Interviewer: The target is an Rrf2 family transcriptional regulator from Bacteroidota: MNARFQIAVHILTLLYHANGEVYSSDFISGSVNANPALIRKELSNLRKHGLIESKEGKTGGYTLSKSAGLITLADIYNAVKPASPLGLAKNQPHPECLVGKQVNKHISVLYQDIDHNITQQLDSITLADFGKKFA

The starting design is a nanobody: QVQLQESGGGLVQAGGSLRLSCAASGIDISDEVMAWYRQTPGKQRERIAIIGINNNAFYVDSVKGRFTISRDDAKNTMYLQMNSLIPEDTAVYYCNLEYDYEDKVHFFWGRGTQVTVSS

Computed backbone of the complex, before any changes:
């Protein structure tokens, strides 16, 4: 399980409830109660994926880049999945037990199907839908 | 040390096209957030196009469908293709780079290039 998805959802939910106000990285780190360096790295990643924008100025800070109703949980998943050094969820150590190309091919197809199903389910839920649970 | 140099502005008739370039030096722009802003006299700069990781792009409504932001990592250069220009596009156009280092976002700006669209 990649904790980055939960952290990213937490960050974006905070910014949704900010209702256009600019929140600093220090405030966000305190609210998520996580390592500030980790939060700043995730904020940089979310900004590069176009989900948040940074404001120029003395205080600096972050807002959503678009309406929470236009951001899906799939958008968030894809932003943290591609930022992972690994692509598909094949990071689990597995003992080598293959007998040929056919086993590897079938497992690869299975993993692609699982990722597709996860993405489809997440695409049906917007940040606004999810964030209403914390109001 | 970081420098952004815009070029490609000028005078063009309505309906015409221009391609703006922003050459960066002192920094690698690959996967960084870059944007084009424009400013008319007496108004604040407005961001009209932004490009980020995997070359994902976003546009304001007034330019969507007419302008295309892109970049060439090998040339360390960002572009703005402006088609179907109208007099309201007349402005100074600025290149912007947002860069993360030492746990801060740094904003770098070019000097601007004038685009004038005659009717």

How does it sit?

Designer: All structures and binding effects here are computed predictions, not measurements. Numbering is sequential along each chain, not an antibody scheme.

CDR1 and CDR2 gather around target Lys48. In CDR3, acidic side chains pair with target Arg40 and Arg47, while Val105 and Phe107 cover target Ser54 to Glu56. The framework reaches target Glu53 and Glu56. Each edit is made to the best binder so far, the reference.

Interviewer: Binder Phe58, in CDR2, has no steady target contact. So p.Phe58Glu: keep or toss, binding-wise?

Designer: Keep; predicted binding improves, and this becomes the reference. Glu58 forms a salt bridge with target Lys66, which probably explains the gain.

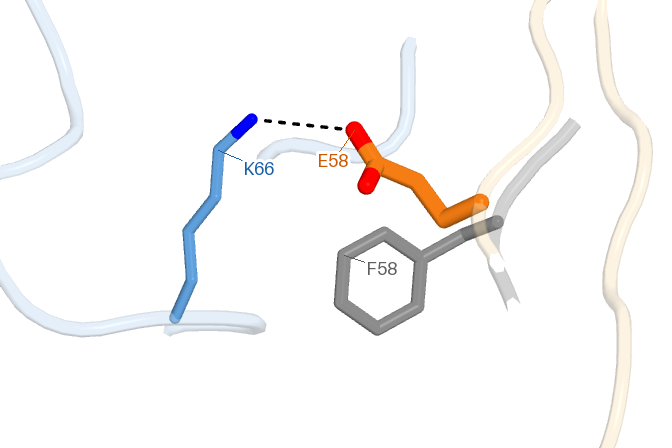
The p.Phe58Glu edit with target Lys66, showing the old side chain in gray, the new in orange and target residues in blue. In every panel, a dashed line is a polar contact in that particular model; the discussion ignores those that don't recur across predictions.

Interviewer: Binder Phe107 rests against target Lys55 and Glu56. Would p.Phe107Glu lose grip?

Designer: Yes, its predicted grip loosens greatly, and no reliable pose emerges. Replacing a broad ring with an acid likely costs packing and repels target Glu56.

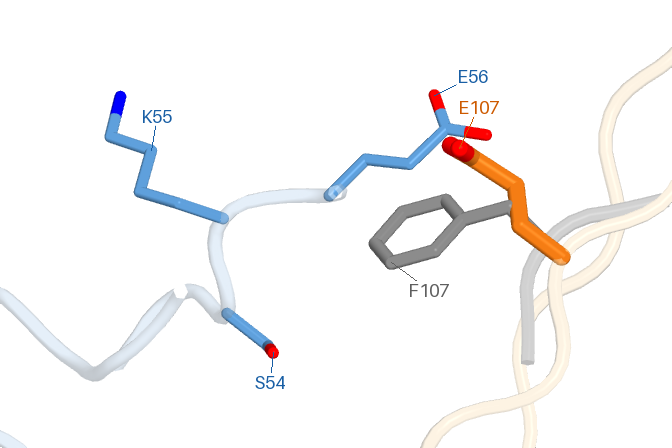
The p.Phe107Glu variant laid onto the earlier pose, with target Ser54, Lys55 and Glu56.

Interviewer: Binder Ile53, in CDR2, packs against target Lys48 and His49, with a backbone-to-backbone hydrogen bond to that lysine. Would p.Ile53Thr be an upgrade?

Designer: No, a large predicted downgrade. The backbone bond survives, and binder Asp31 and Asp100 gain contacts with target Lys48, but the packing on target His49 disappears. Threonine may be too small and polar here.

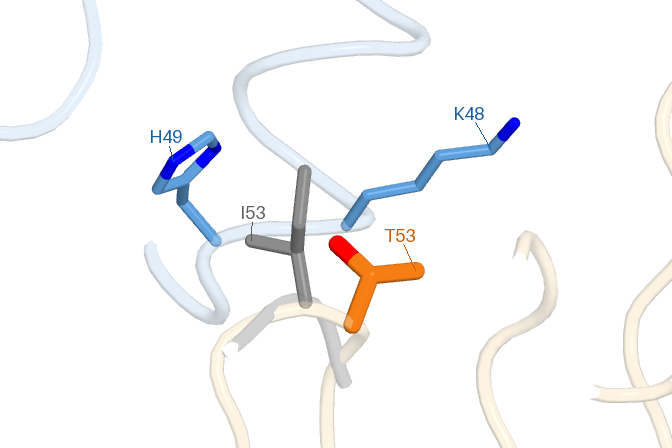
The p.Ile53Thr edit with target Lys48 and His49.

Interviewer: How should p.Ile53Leu, at that same contact, rank against the reference?

Designer: Far below it in predicted binding, with no dependable pose. Leucine is similarly hydrophobic but branches differently, so isoleucine's shape seems to matter.

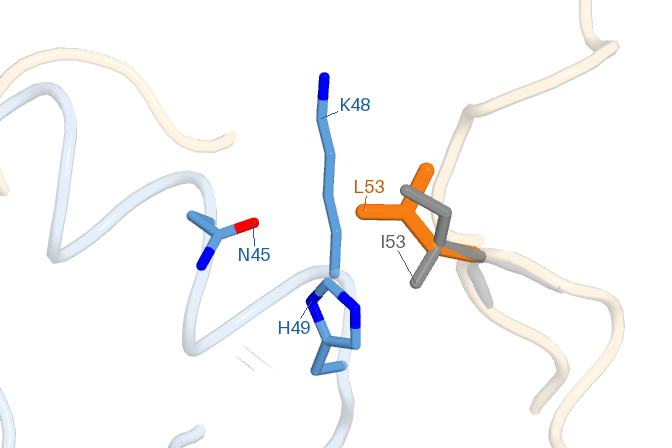
The p.Ile53Leu variant laid onto the earlier pose, with target Asn45, Lys48 and His49.

Interviewer: Binder Glu32 and Glu98 form salt bridges with target Lys48 and Arg47 respectively. Binder Val105 touches target Arg47 and Ser54, and Phe107 touches target Lys55 and Glu56. Are p.Glu32Asp, p.Glu98Met, p.Val105Thr and p.Phe107Met together expected to increase affinity?

Designer: No; a large decrease is expected. The binder's placement becomes uncertain, and no single edit can be blamed.

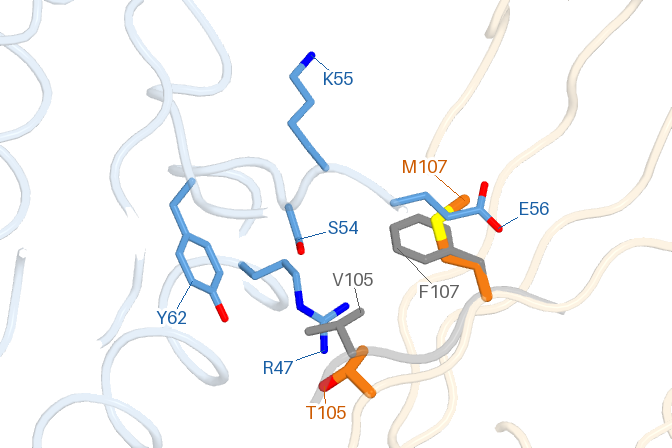
The p.Phe107Met and p.Val105Thr edits laid onto the earlier pose, with target Arg47, Ser54, Lys55, Glu56 and Tyr62.

Interviewer: In CDR1, p.Glu32Trp replaces the acid paired with target Lys48. Keep or toss?

Designer: Toss; predicted binding worsens sharply, without a convincing pose. Tryptophan cannot form that salt bridge, and its bulk may add to the cost.

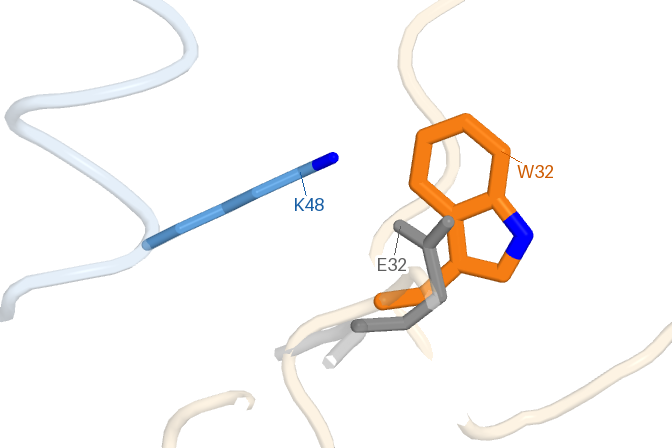
The p.Glu32Trp variant laid onto the earlier pose, with target Lys48.

Interviewer: Binder Asp100 hydrogen-bonds to target Ser44 and forms a salt bridge with target Arg47. Would p.Asp100His lose grip?

Designer: Yes, its modelled grip loosens greatly, leaving no trustworthy pose. A larger, mostly neutral ring probably cannot replace a short acid against this basic helix.

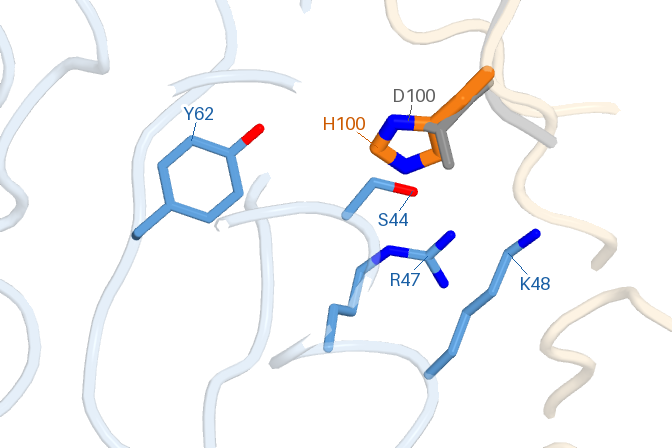
The p.Asp100His edit with target Ser44, Arg47, Lys48 and Tyr62.

Interviewer: Suppose someone swapped in p.Glu32Leu, again replacing target Lys48's partner. An upgrade?

Designer: No, a predicted downgrade. Leu32 makes no lasting contact. Binder Asp31 and Asp100 pair with the lysine instead, and Glu98 hydrogen-bonds to target Ser54, but apparently these do not make up for the lost glutamate.

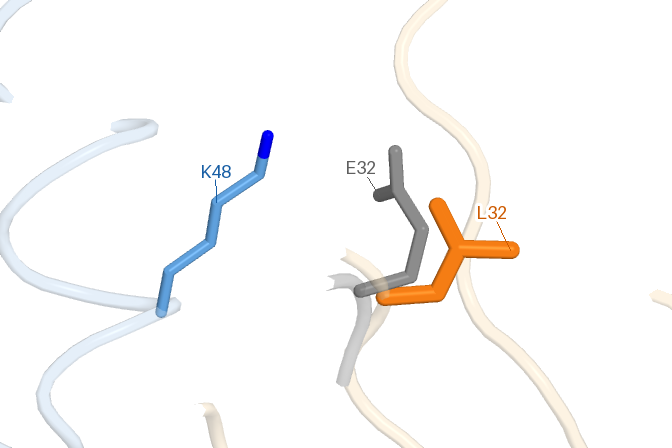
The p.Glu32Leu edit with target Lys48.

Interviewer: With p.Phe107Tyr, the ring lying against target Lys55 and Glu56 gains a hydroxyl. How should that rank?

Designer: Below the reference in predicted binding. Tyr107 hydrogen-bonds to target Ser54 and still touches target Glu56, but leaves target Lys55. The new bond may not repay the altered packing.

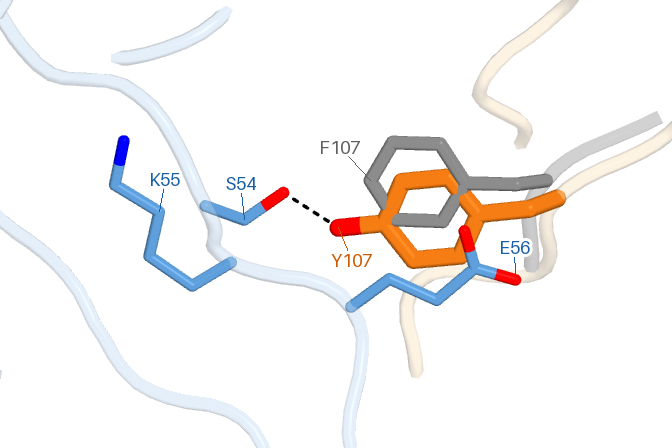
The p.Phe107Tyr edit with target Ser54, Lys55 and Glu56.

Interviewer: Binder Gly52, in CDR2, only grazes target Lys48, while Ile53, Val105 and Phe107 pack as before. Are p.Gly52Arg, p.Ile53Thr, p.Val105Phe and p.Phe107Leu expected to increase affinity?

Designer: No; a decrease is expected. Arg52 hydrogen-bonds to target Arg47's backbone, Phe105 spreads to target Lys55 and Glu56, and Leu107's backbone bonds to that glutamate. But the pose shifts, separating binder Glu58 from target Lys66 and binder Val33 from target Arg47. Those losses may outweigh the gains.

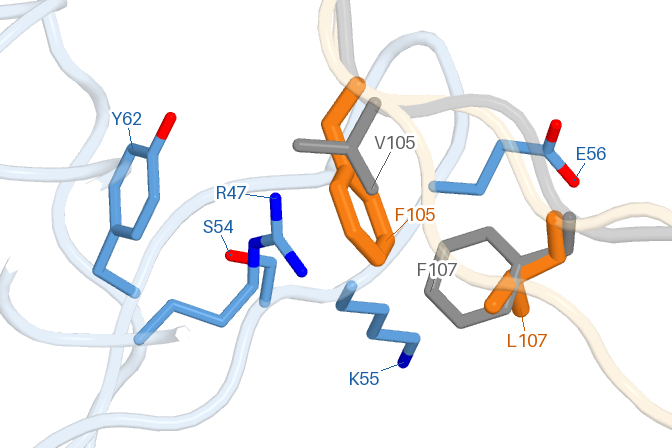
The p.Val105Phe and p.Phe107Leu edits with target Arg47, Ser54, Lys55, Glu56 and Tyr62.

Interviewer: Binder Asp103 leans on target Arg40. Combine p.Asp103Glu with p.Gly52Ala, p.Val105Ile and p.Phe107Arg at those familiar contacts: keep or toss?

Designer: Toss; predicted binding is far worse. Yet Glu103 and Arg107 form salt bridges with target Arg40 and Glu56 respectively, and Ala52 touches target His49. Packing on target Ser54 and Lys55 is lost, but the contacts don't readily explain so large a drop.

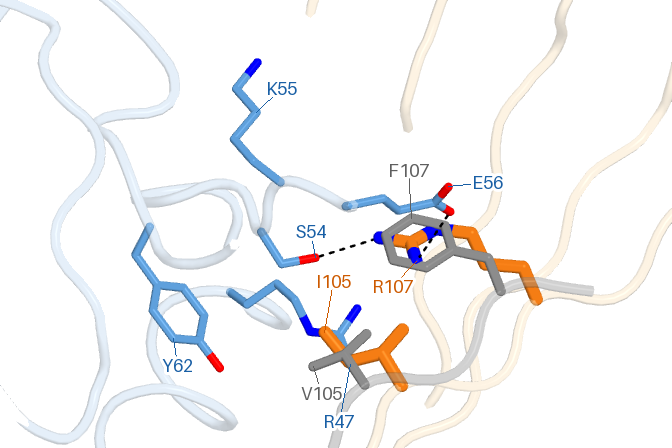
The p.Phe107Arg and p.Val105Ile edits with target Arg47, Ser54, Lys55, Glu56 and Tyr62.

Interviewer: Binder Asn56, in CDR2, just brushes target His49. Would p.Asn56Trp lose grip?

Designer: No, its predicted grip tightens, and it joins Glu58 in the reference. Trp56 lies across target Lys48, His49 and Gly50, although binder Phe107 loses target Lys55. The broad ring probably buries more surface where the helix ends.

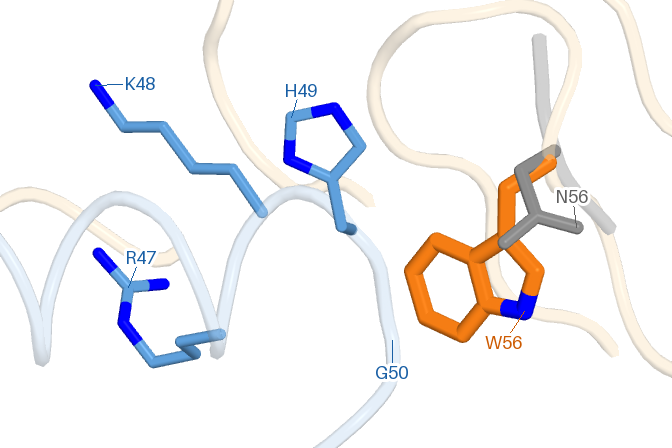
The p.Asn56Trp edit with target Arg47, Lys48, His49 and Gly50.

Interviewer: Binder Asp28 and Asn55 lack steady contacts, Gly52 skims target Lys48, and Glu98 pairs with target Arg47. Would p.Asp28Thr, p.Gly52Phe, p.Asn55Gly and p.Glu98Gln be an upgrade?

Designer: Yes, a predicted upgrade, and all four enter the reference. Phe52 covers target Lys48, His49 and Gly50, Gln98 hydrogen-bonds to target Arg47, and Thr28 and Gly55 stay unengaged. Binder Asn54 bonds to target His49's backbone, while Trp56 leaves that histidine for target Leu51 and Asp75. Binder Val33 loses target Arg47, and the binder's own Arg47 loses its salt bridge with target Glu53. Broader CDR2 packing plausibly helps, but no edit is isolated.

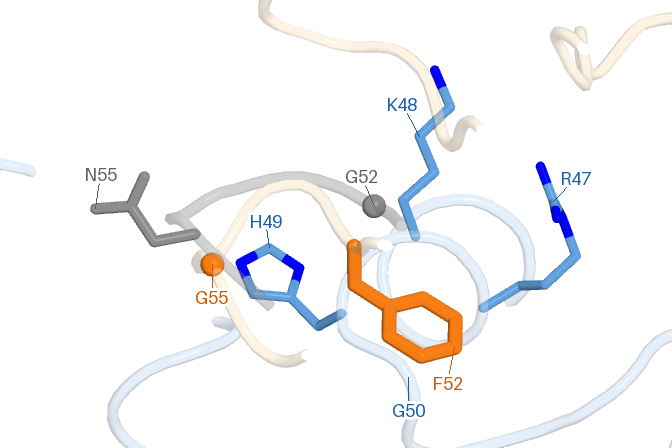
The p.Gly52Phe and p.Asn55Gly edits with target Arg47, Lys48, His49 and Gly50.

Interviewer: Binder Phe52 and Ile53 now share target Lys48 and His49, while Gln98 and Val105 meet target Arg47. How should a design with p.Phe52Tyr, p.Ile53Glu, p.Gln98Met and p.Val105Trp rank?

Designer: Far below the reference in predicted binding, with no settled pose. Charge at a packing position, a lost hydrogen bond or crowding could each contribute.

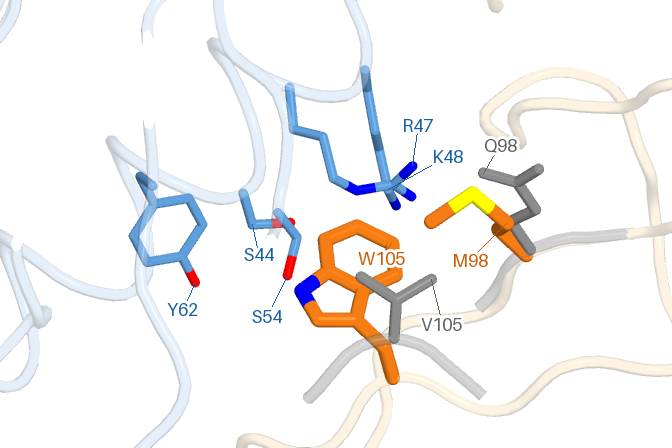
The p.Val105Trp and p.Gln98Met edits laid onto the earlier pose, with target Ser44, Arg47, Lys48, Ser54 and Tyr62.

Interviewer: Is p.Gln98Tyr alone, replacing the glutamine bonded to target Arg47, expected to increase affinity?

Designer: No; a large decrease is expected, and the pose is unreliable. Glutamate and glutamine both engage that arginine, so the bulky, rigid ring may simply not fit.

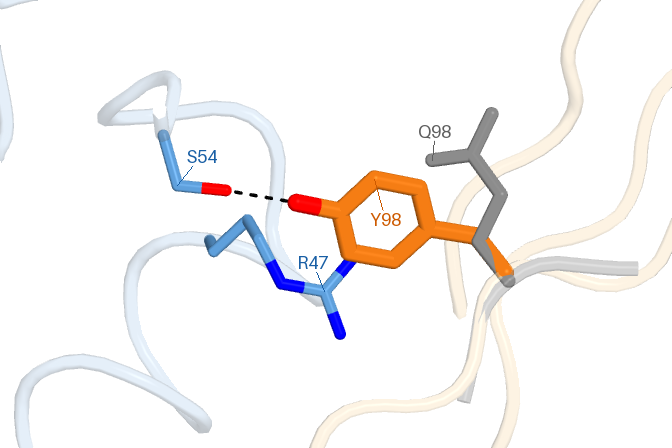
The p.Gln98Tyr edit with target Arg47 and Ser54.

Interviewer: Binder Ala57, in CDR2, has no steady contact. So p.Ala57Thr: keep or toss?

Designer: Either. Predicted binding is about the same, probably because Thr57 doesn't engage the target either. The reference retains alanine.

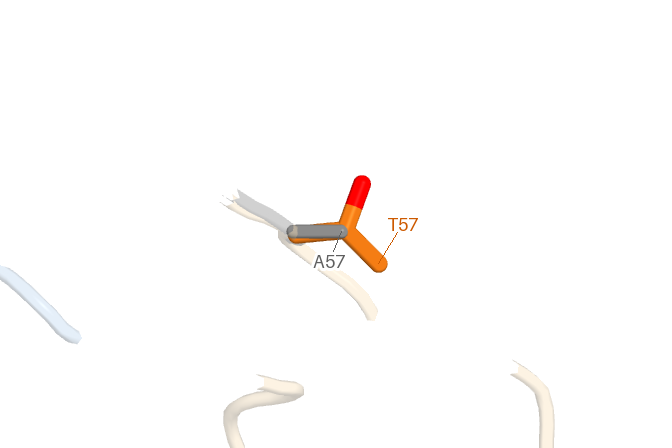
The p.Ala57Thr edit, with no target residue close enough to draw.

Interviewer: Which design is best overall?

Designer: The one carrying p.Asp28Thr, p.Gly52Phe, p.Asn55Gly, p.Asn56Trp, p.Phe58Glu and p.Glu98Gln. It is predicted to bind far better than the start, with a confidently modelled interface: QVQLQESGGGLVQAGGSLRLSCAASGITISDEVMAWYRQTPGKQRERIAIIFINGWAEYVDSVKGRFTISRDDAKNTMYLQMNSLIPEDTAVYYCNLQYDYEDKVHFFWGRGTQVTVSS

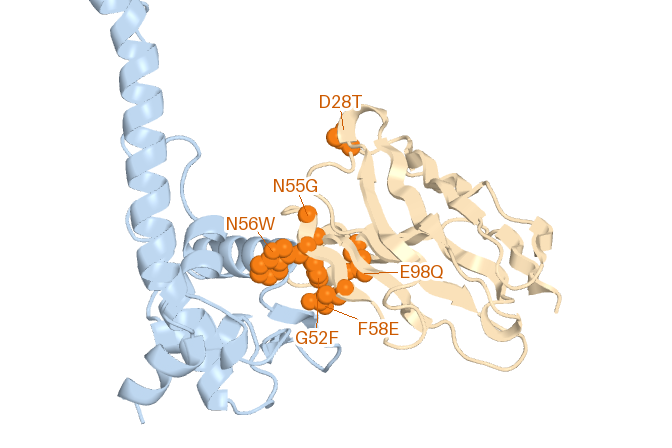
The final complex, with the target pale blue, the binder pale orange and side chains that differ from the start as orange spheres.

Interviewer: What does this target want from a binder?

Designer: The predictions favor acidic or polar partners for its basic residues: binder Glu32 for target Lys48, binder Asp100 and Gln98 for target Arg47, and binder Glu58 for target Lys66. They also favor hydrophobic cover around the helix end, with binder Ile53 and Phe52 on target Lys48 and His49, and binder Trp56 reaching target Leu51 and Asp75. Support for Phe52 and Gln98 over the original residues comes only from a combined design.

In the binder, they disfavor hydrophobic replacements for Glu32, rings at 98 or 100, and even close substitutes for Ile53. Val105 is worth retaining, though it changes only in combinations. Every design replacing Phe107 fares worse, even though that ring is not among the final design's steady contacts.